# Editing a Minibinder Against Ferrous Iron Transport Protein A

The target was ferrous iron transport protein A from Bacillota.

Target sequence: MVEGRMRTGTPPGTRSLARMKPGEKGEVISLEAPDHAGYRRLFALGLVPGATVTLLQRFPTYVFTAGRTTIAVDAGMAEGIWVAVRPSRNRSPQSRA

Starting binder sequence: GGIFAIPSEEEFEELLKLVKKNKKKIKRKAKKKSKKEQKYARKFFKKLDKGELKYSPNAQAGLLTVLSLLFQD

A model of the two together, with the target as the first chain:
């Protein structure tokens, strides 16, 4: 049995959209539905696995872009959106001077 | 909760008109929220009244945030 979703087959830097920092970008991995109707609407807006997202704000509501669309969701919905967050300036020790 | 979206600049302008028309109602709903949320809404409407809201990521975030107040409670 696989013991955790972060151990195998999950790209490094995968986090819930709710735990992204403003300005961070990533690729949608999956959507876990606490509200099935809500996630169907997100799919219709283009929020599908493989879509690129950028988080704009966390408070007072979660706002992010997906393609050319800007989307706002509550925290519960944001928690269920899993994103492989792109590395930026956080590099491995192999780049030391 | 609700899901709100701005797929284009045209939709941004239409939603901005909706927010302008409902300014009093939105401000009334915001008073039931935390002090931080009230401050956020005041900053948004200050920019709106000055005509400083252009189609930008920050303006889109502000617009969607205050729209969500219309549909809460």

All structures and binding outcomes described here were predicted by a model, and none was measured.

## 1. I3V/S34T

The edits I3V/S34T gave a large predicted loss against the starting design, which remained the running best. In the binder's first strand, I3 lay against target G38, R41, L42 and V73. Valine kept these contacts and the backbone hydrogen bond to R41, and added M77. Loop position 34 only grazed target F59 as either serine or threonine. The contacts do not explain the loss.

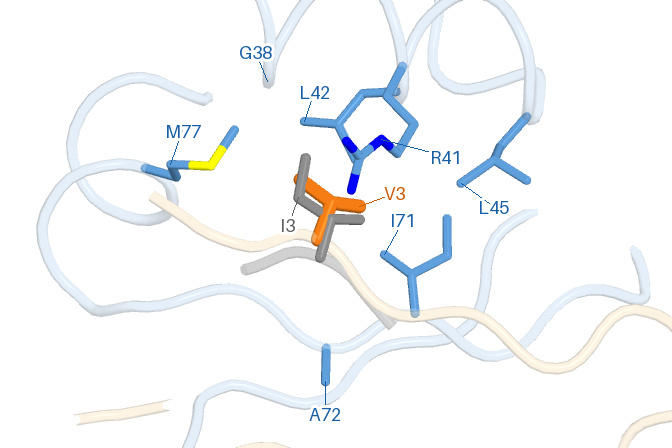
I3V near target R41, L42 and M77, with the old side chain gray, the new one orange and target residues blue. These views use one predicted model apiece and draw its polar contacts as dashes; the text goes by what most predictions agree on, which may be fewer bonds.

## 2. S34F/A61L

S34F/A61L scored far below the running best. The binder could no longer be placed reliably on the target. A61, in its third helix, had rested against target V63, where leucine may have been too large, but the bulky phenylalanine in the loop could equally have been responsible.

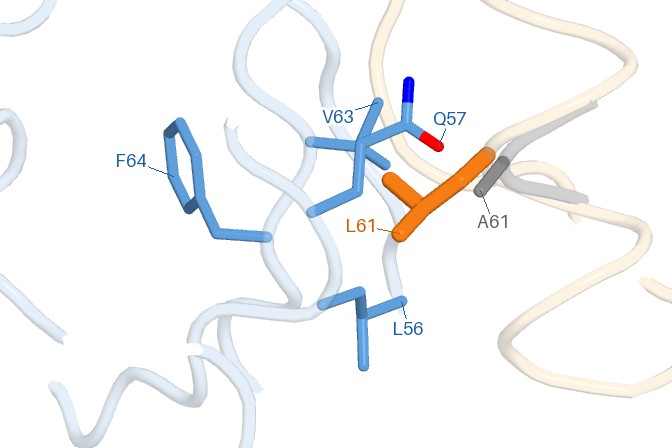
A61L laid onto the earlier design's pose, beside target L56, Q57 and V63.

## 3. I3L/S34A

With I3L/S34A, the design was a much poorer predicted binder. Leucine kept target R41 and L42 and reached L45 and M77, but lost G38, V73 and the backbone hydrogen bond to R41. The bond to target D74 moved from binder G1 to G2, and A34 lost touch with F59. Leucine's different branching may have shifted the strand, although the two edits could not be separated.

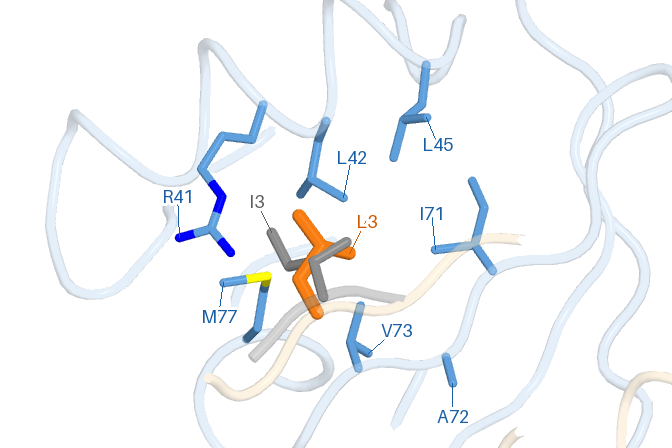
I3L among target R41, L42, L45, V73 and M77.

## 4. G1R/I6W

A large predicted loss followed G1R/I6W, and the model found no dependable binding arrangement. Both original residues had bound through their backbones, G1 to target D74 and I6 to T70. Removing the terminal glycine's flexibility or adding a large ring to the strand might have disturbed this pairing.

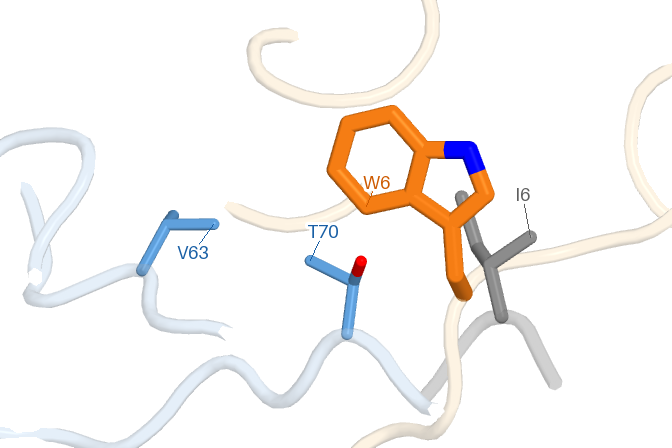
I6W beside target V63 and T70.

## 5. S68M

S68M was expected to help, and it was carried forward into the running best. Serine at this position in the binder's third helix had made no lasting contact, whereas methionine reached target T61. The long, flexible, nonpolar side chain probably covered surface that serine could not reach. The gain came despite the loss of the backbone hydrogen bond from binder G1 to target D74.

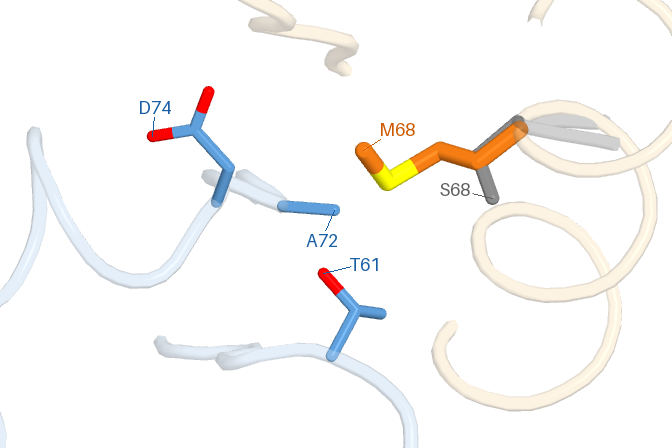
S68M near target T61, A72 and D74.

## 6. Y55E

The Y55E design was inferior by the score and was set aside. Y55, in a binder loop, had brushed target R68. Glutamate might have formed a salt bridge with that arginine, but it made no persistent contact. Elsewhere, binder T65 exchanged packing against target T61 for a hydrogen bond. The tyrosine ring may have supported the binder's own structure.

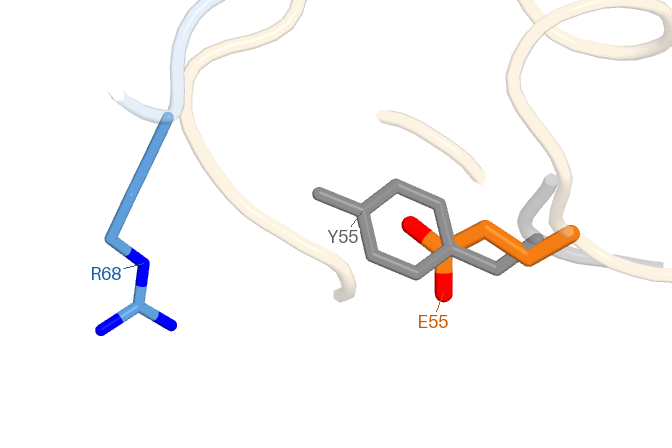
Y55E and target R68.

## 7. A5L

A5L alone scored far below the running best. In the binder strand, A5 had fitted against target L45 and I71. Leucine retained L45 but met T69 in place of I71. Although both side chains are nonpolar, the result suggested that the space between the target's helix and strand suited a methyl group better than a long, branched chain.

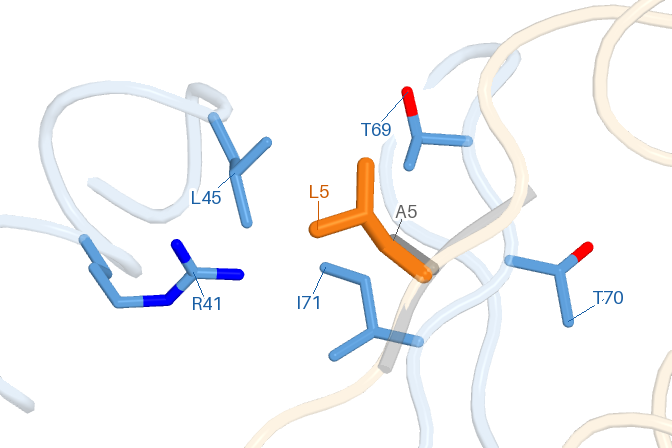
A5L among target L45, T69 and I71.

## 8. F4A/E37M

F4A/E37M was expected to hurt severely, and it left the binder's position uncertain. F4 had paired with target A72 through its backbone, while E37, in the second helix, lay against target F59 and P60. Alanine can make the same backbone bonds but favors strands less, so it may have weakened the pairing. A contribution from E37M could not be excluded.

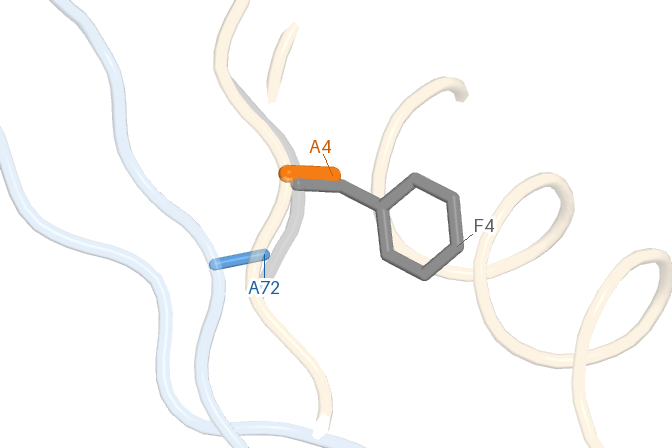
F4A beside target A72.

## 9. A5V/L64M

The design carrying A5V/L64M was far inferior by the score, and no trustworthy complex emerged. Binder A5 had contacted target L45 and I71, and L64, in the third helix, had covered target T70, I71 and A72. Crowding at position 5 would agree with the A5L result, but methionine may also have fitted the target strand less well than leucine.

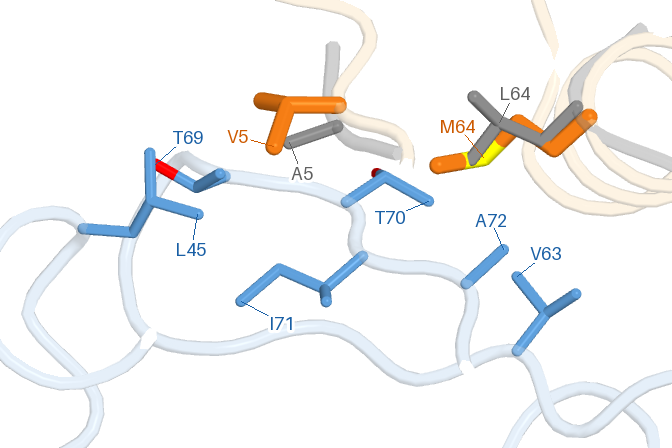
A5V and L64M near target L45, T70, I71 and A72.

## 10. Y40F/L64F

Y40F/L64F produced a large predicted loss, with no convincing placement of the binder. Y40, in the second helix, had lain against target Q57 and P60 and hydrogen bonded to Q57. Phenylalanine lacks tyrosine's hydroxyl, and at position 64 it put a rigid ring where leucine had met target T70 to A72. Either edit could have been the cause.

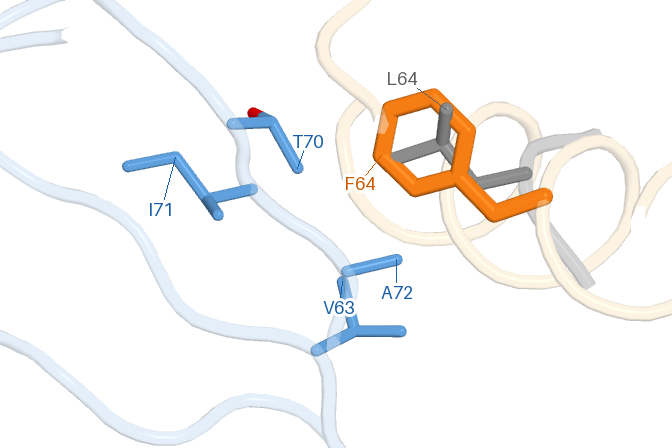
L64F beside target V63, T70, I71 and A72.

## 11. G1S/G2M

G1S/G2M made a better predicted binder, and both edits joined S68M in the running best. G1 had only skimmed target D35 and D74, whereas serine hydrogen bonded to D35 and contacted M77. M2 kept the backbone pairing with D74 and made further backbone hydrogen bonding to it. Replacing two flexible glycines plausibly steadied the start of the strand, though neither edit was tested alone.

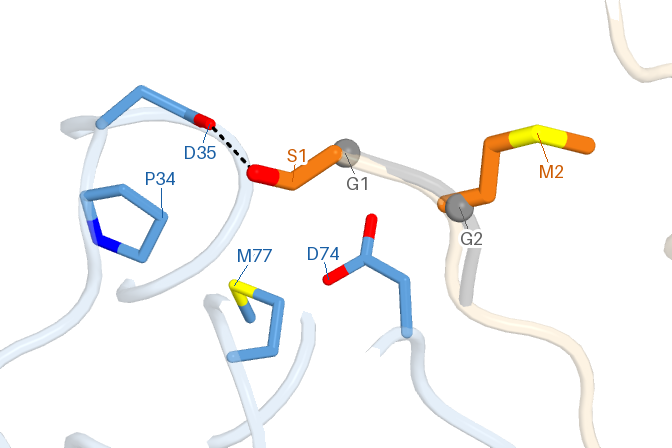
G1S and G2M near target P34, D35, D74 and M77.

## 12. I3V

On its own, I3V scored level with the running best and was not retained. The shorter valine kept target R41, L42 and V73 while giving up G38 and M77, so this nonpolar patch appeared to tolerate a smaller branched residue. That cast suspicion on S34T in design 1, although the binder had since changed, including directly beside position 3.

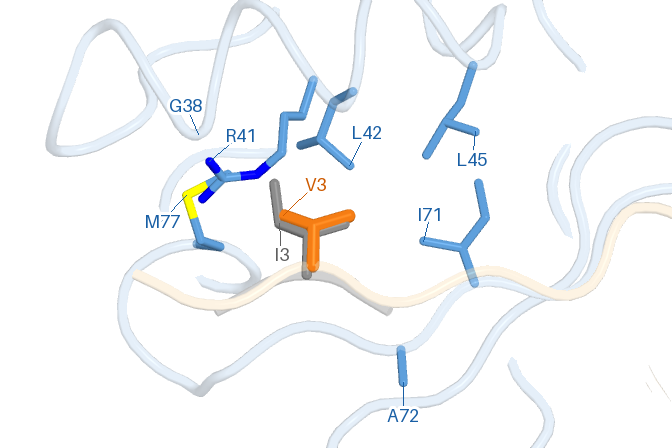
I3V among target G38, R41, L42 and M77.

## 13. E37W/Q60S

The predicted outcome was essentially unchanged by E37W/Q60S, and the running best stood. Tryptophan contacted target P60 and T61, where glutamate had contacted F59 and P60. In the third helix, serine still touched target T70 but lost the hydrogen bond made by Q60. Binder S1 gained a backbone bond to target R41, and A5 gained contact with I71. These gains and losses may have offset one another.

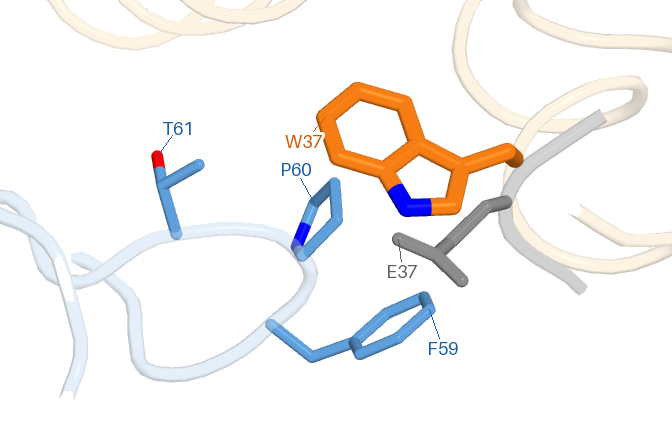
E37W beside target F59, P60 and T61.

## 14. P7K/K36R

P7K/K36R gave a predicted gain and became the running best. Just beyond the binder strand, P7 had made only marginal contact with target R68 and T69, whereas lysine settled against T69. In the second helix, arginine lay against target F59 as lysine had. Removing proline may have relaxed the end of the strand, and arginine's flat, charged group can suit an aromatic ring, but the credit could not be divided.

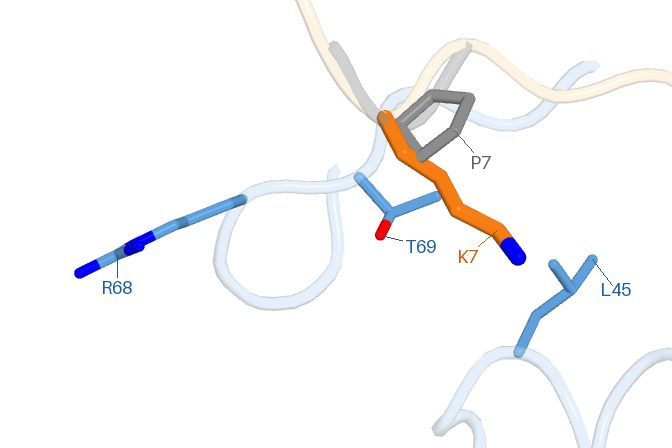
P7K near target L45, R68 and T69.

## 15. I6H/A61L

I6H/A61L was a far poorer predicted binder than the running best. H6 preserved the backbone pairing with target T70. L61 extended beyond V63 to target L56 and Q57, while binder Y40 lost its packing against Q57 and Q60 its packing against T70. Leucine may therefore have gained contacts by displacing its neighbors, consistent with design 2, although histidine could also have unsettled the strand.

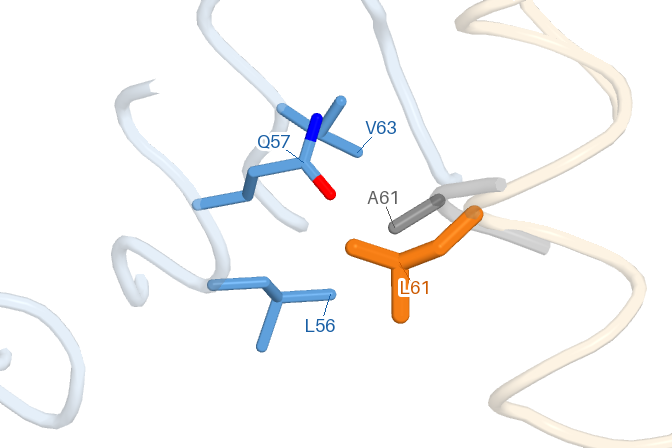
A61L against target L56, Q57 and V63.

## 16. Q38L/K39R

Q38L/K39R scored about the same as the running best and was not adopted. Neither of these positions in the second helix engaged the target before or after editing, which probably explained the indifference. Binder M68 lost a contact with target A72 at no evident cost.

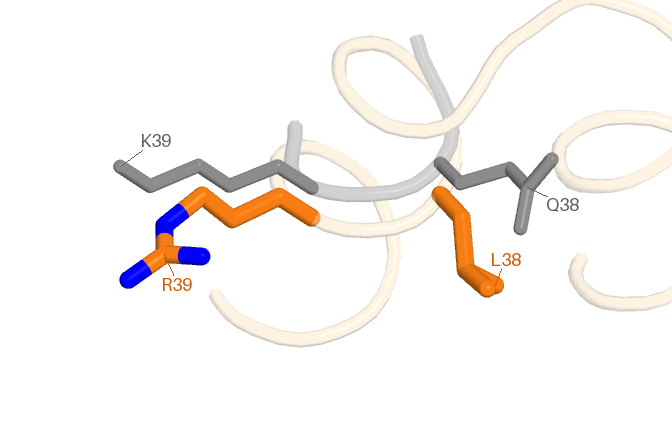
Q38L and K39R, with no target residue close enough to be drawn.

## 17. I6Q/T65Q

I6Q/T65Q was expected to hurt greatly. Q6 still paired with target T70. In the third helix, T65 had hydrogen bonded to target Q57 and contacted P60 and T61, but glutamine kept only P60. Binder Y40 gained contact with F59 but lost its bond to Q57, S1 lost its bond to D35, and E37 left P60. The longer residue at 65 may have disrupted the network around Q57, though I6Q also removed a strand-favoring side chain.

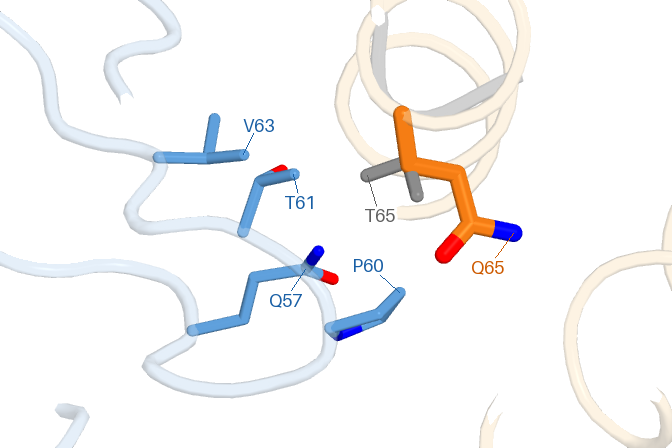
T65Q near target Q57, P60, T61 and V63.

## 18. I3M/F4I

Neither a predicted gain nor a loss came from I3M/F4I, so the running best was kept. M3 retained target R41, L42, V73 and M77 and added L45, but lost G38 and the backbone bond to R41. I4 maintained the pairing with A72, and binder K7 gained contact with L45. An aromatic ring thus appeared dispensable at position 4, at least when a strand-favoring nonpolar residue replaced it.

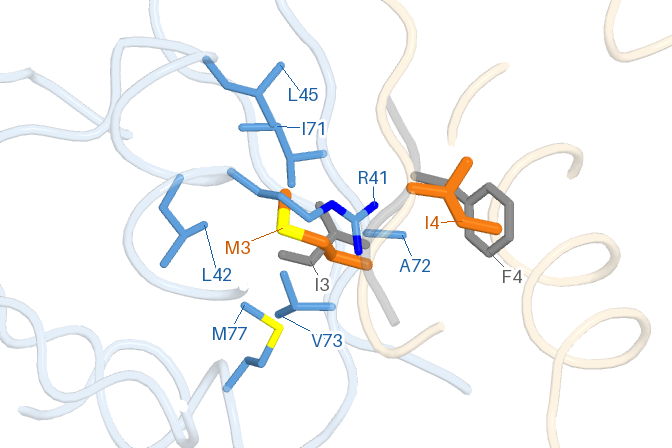
I3M and F4I near target L42, L45, A72, V73 and M77.

## 19. E37T

E37T left the score essentially where it was and was not carried forward. Threonine kept contact with target P60 and lost F59. Together with design 13, this suggested that neither the charge of binder E37 nor its contact with F59 was essential.

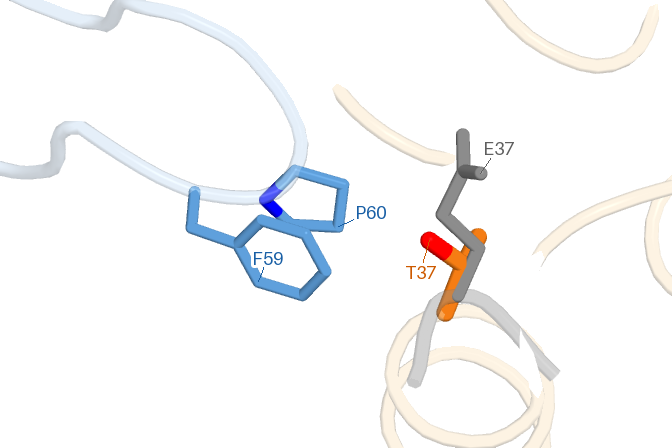
E37T beside target F59 and P60.

## What the predictions favor

The best design overall was design 14, which combined G1S/G2M/P7K/K36R/S68M. It scored far above the starting design, and its interface was predicted with confidence.

Final binder sequence: SMIFAIKSEEEFEELLKLVKKNKKKIKRKAKKKSKREQKYARKFFKKLDKGELKYSPNAQAGLLTVLMLLFQD

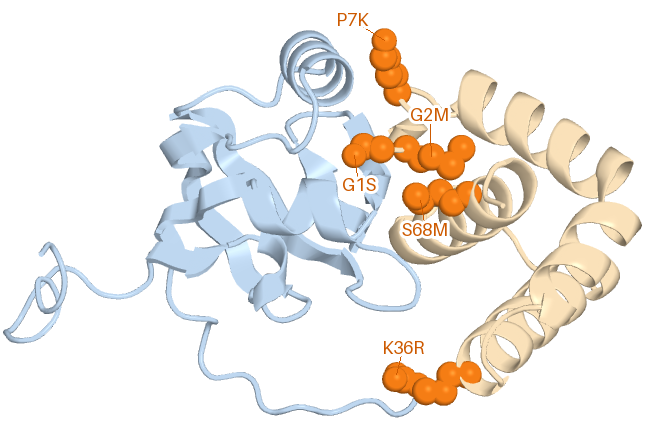
The final complex, with the target pale blue, the binder pale orange and side chains that differ from the start shown as orange spheres.

The predictions favored a binder strand paired along the target's edge, with binder positions 2, 4 and 6 bonding to target D74, A72 and T70. Serine and methionine at its start were together preferred to glycines, as was the pair of K7 and R36 to proline and lysine. Position 3 accepted isoleucine, valine or methionine against target R41, L42 and V73, and position 4 accepted phenylalanine or isoleucine. Position 5 favored the small alanine against target L45 and I71.

In the binder's helices, the predictions favored methionine at 68, which in the final design reached target T61 and A72 to D74. They also supported keeping a small A61 against target V63, L64 across T70 to A72, and Y40 and T65 as hydrogen-bonding partners of Q57, although these positions were only edited in pairs. Positions 37 to 39 tolerated several substitutions.

The clearest edits to avoid were leucine at binder position 5 and glutamate in place of Y55, each of which brought a predicted loss on its own. Every design that replaced S34 or I6 also scored far lower, always alongside a second edit. Overall, the predictions favored extending side chains toward uncovered target surface while leaving close-fitting positions small.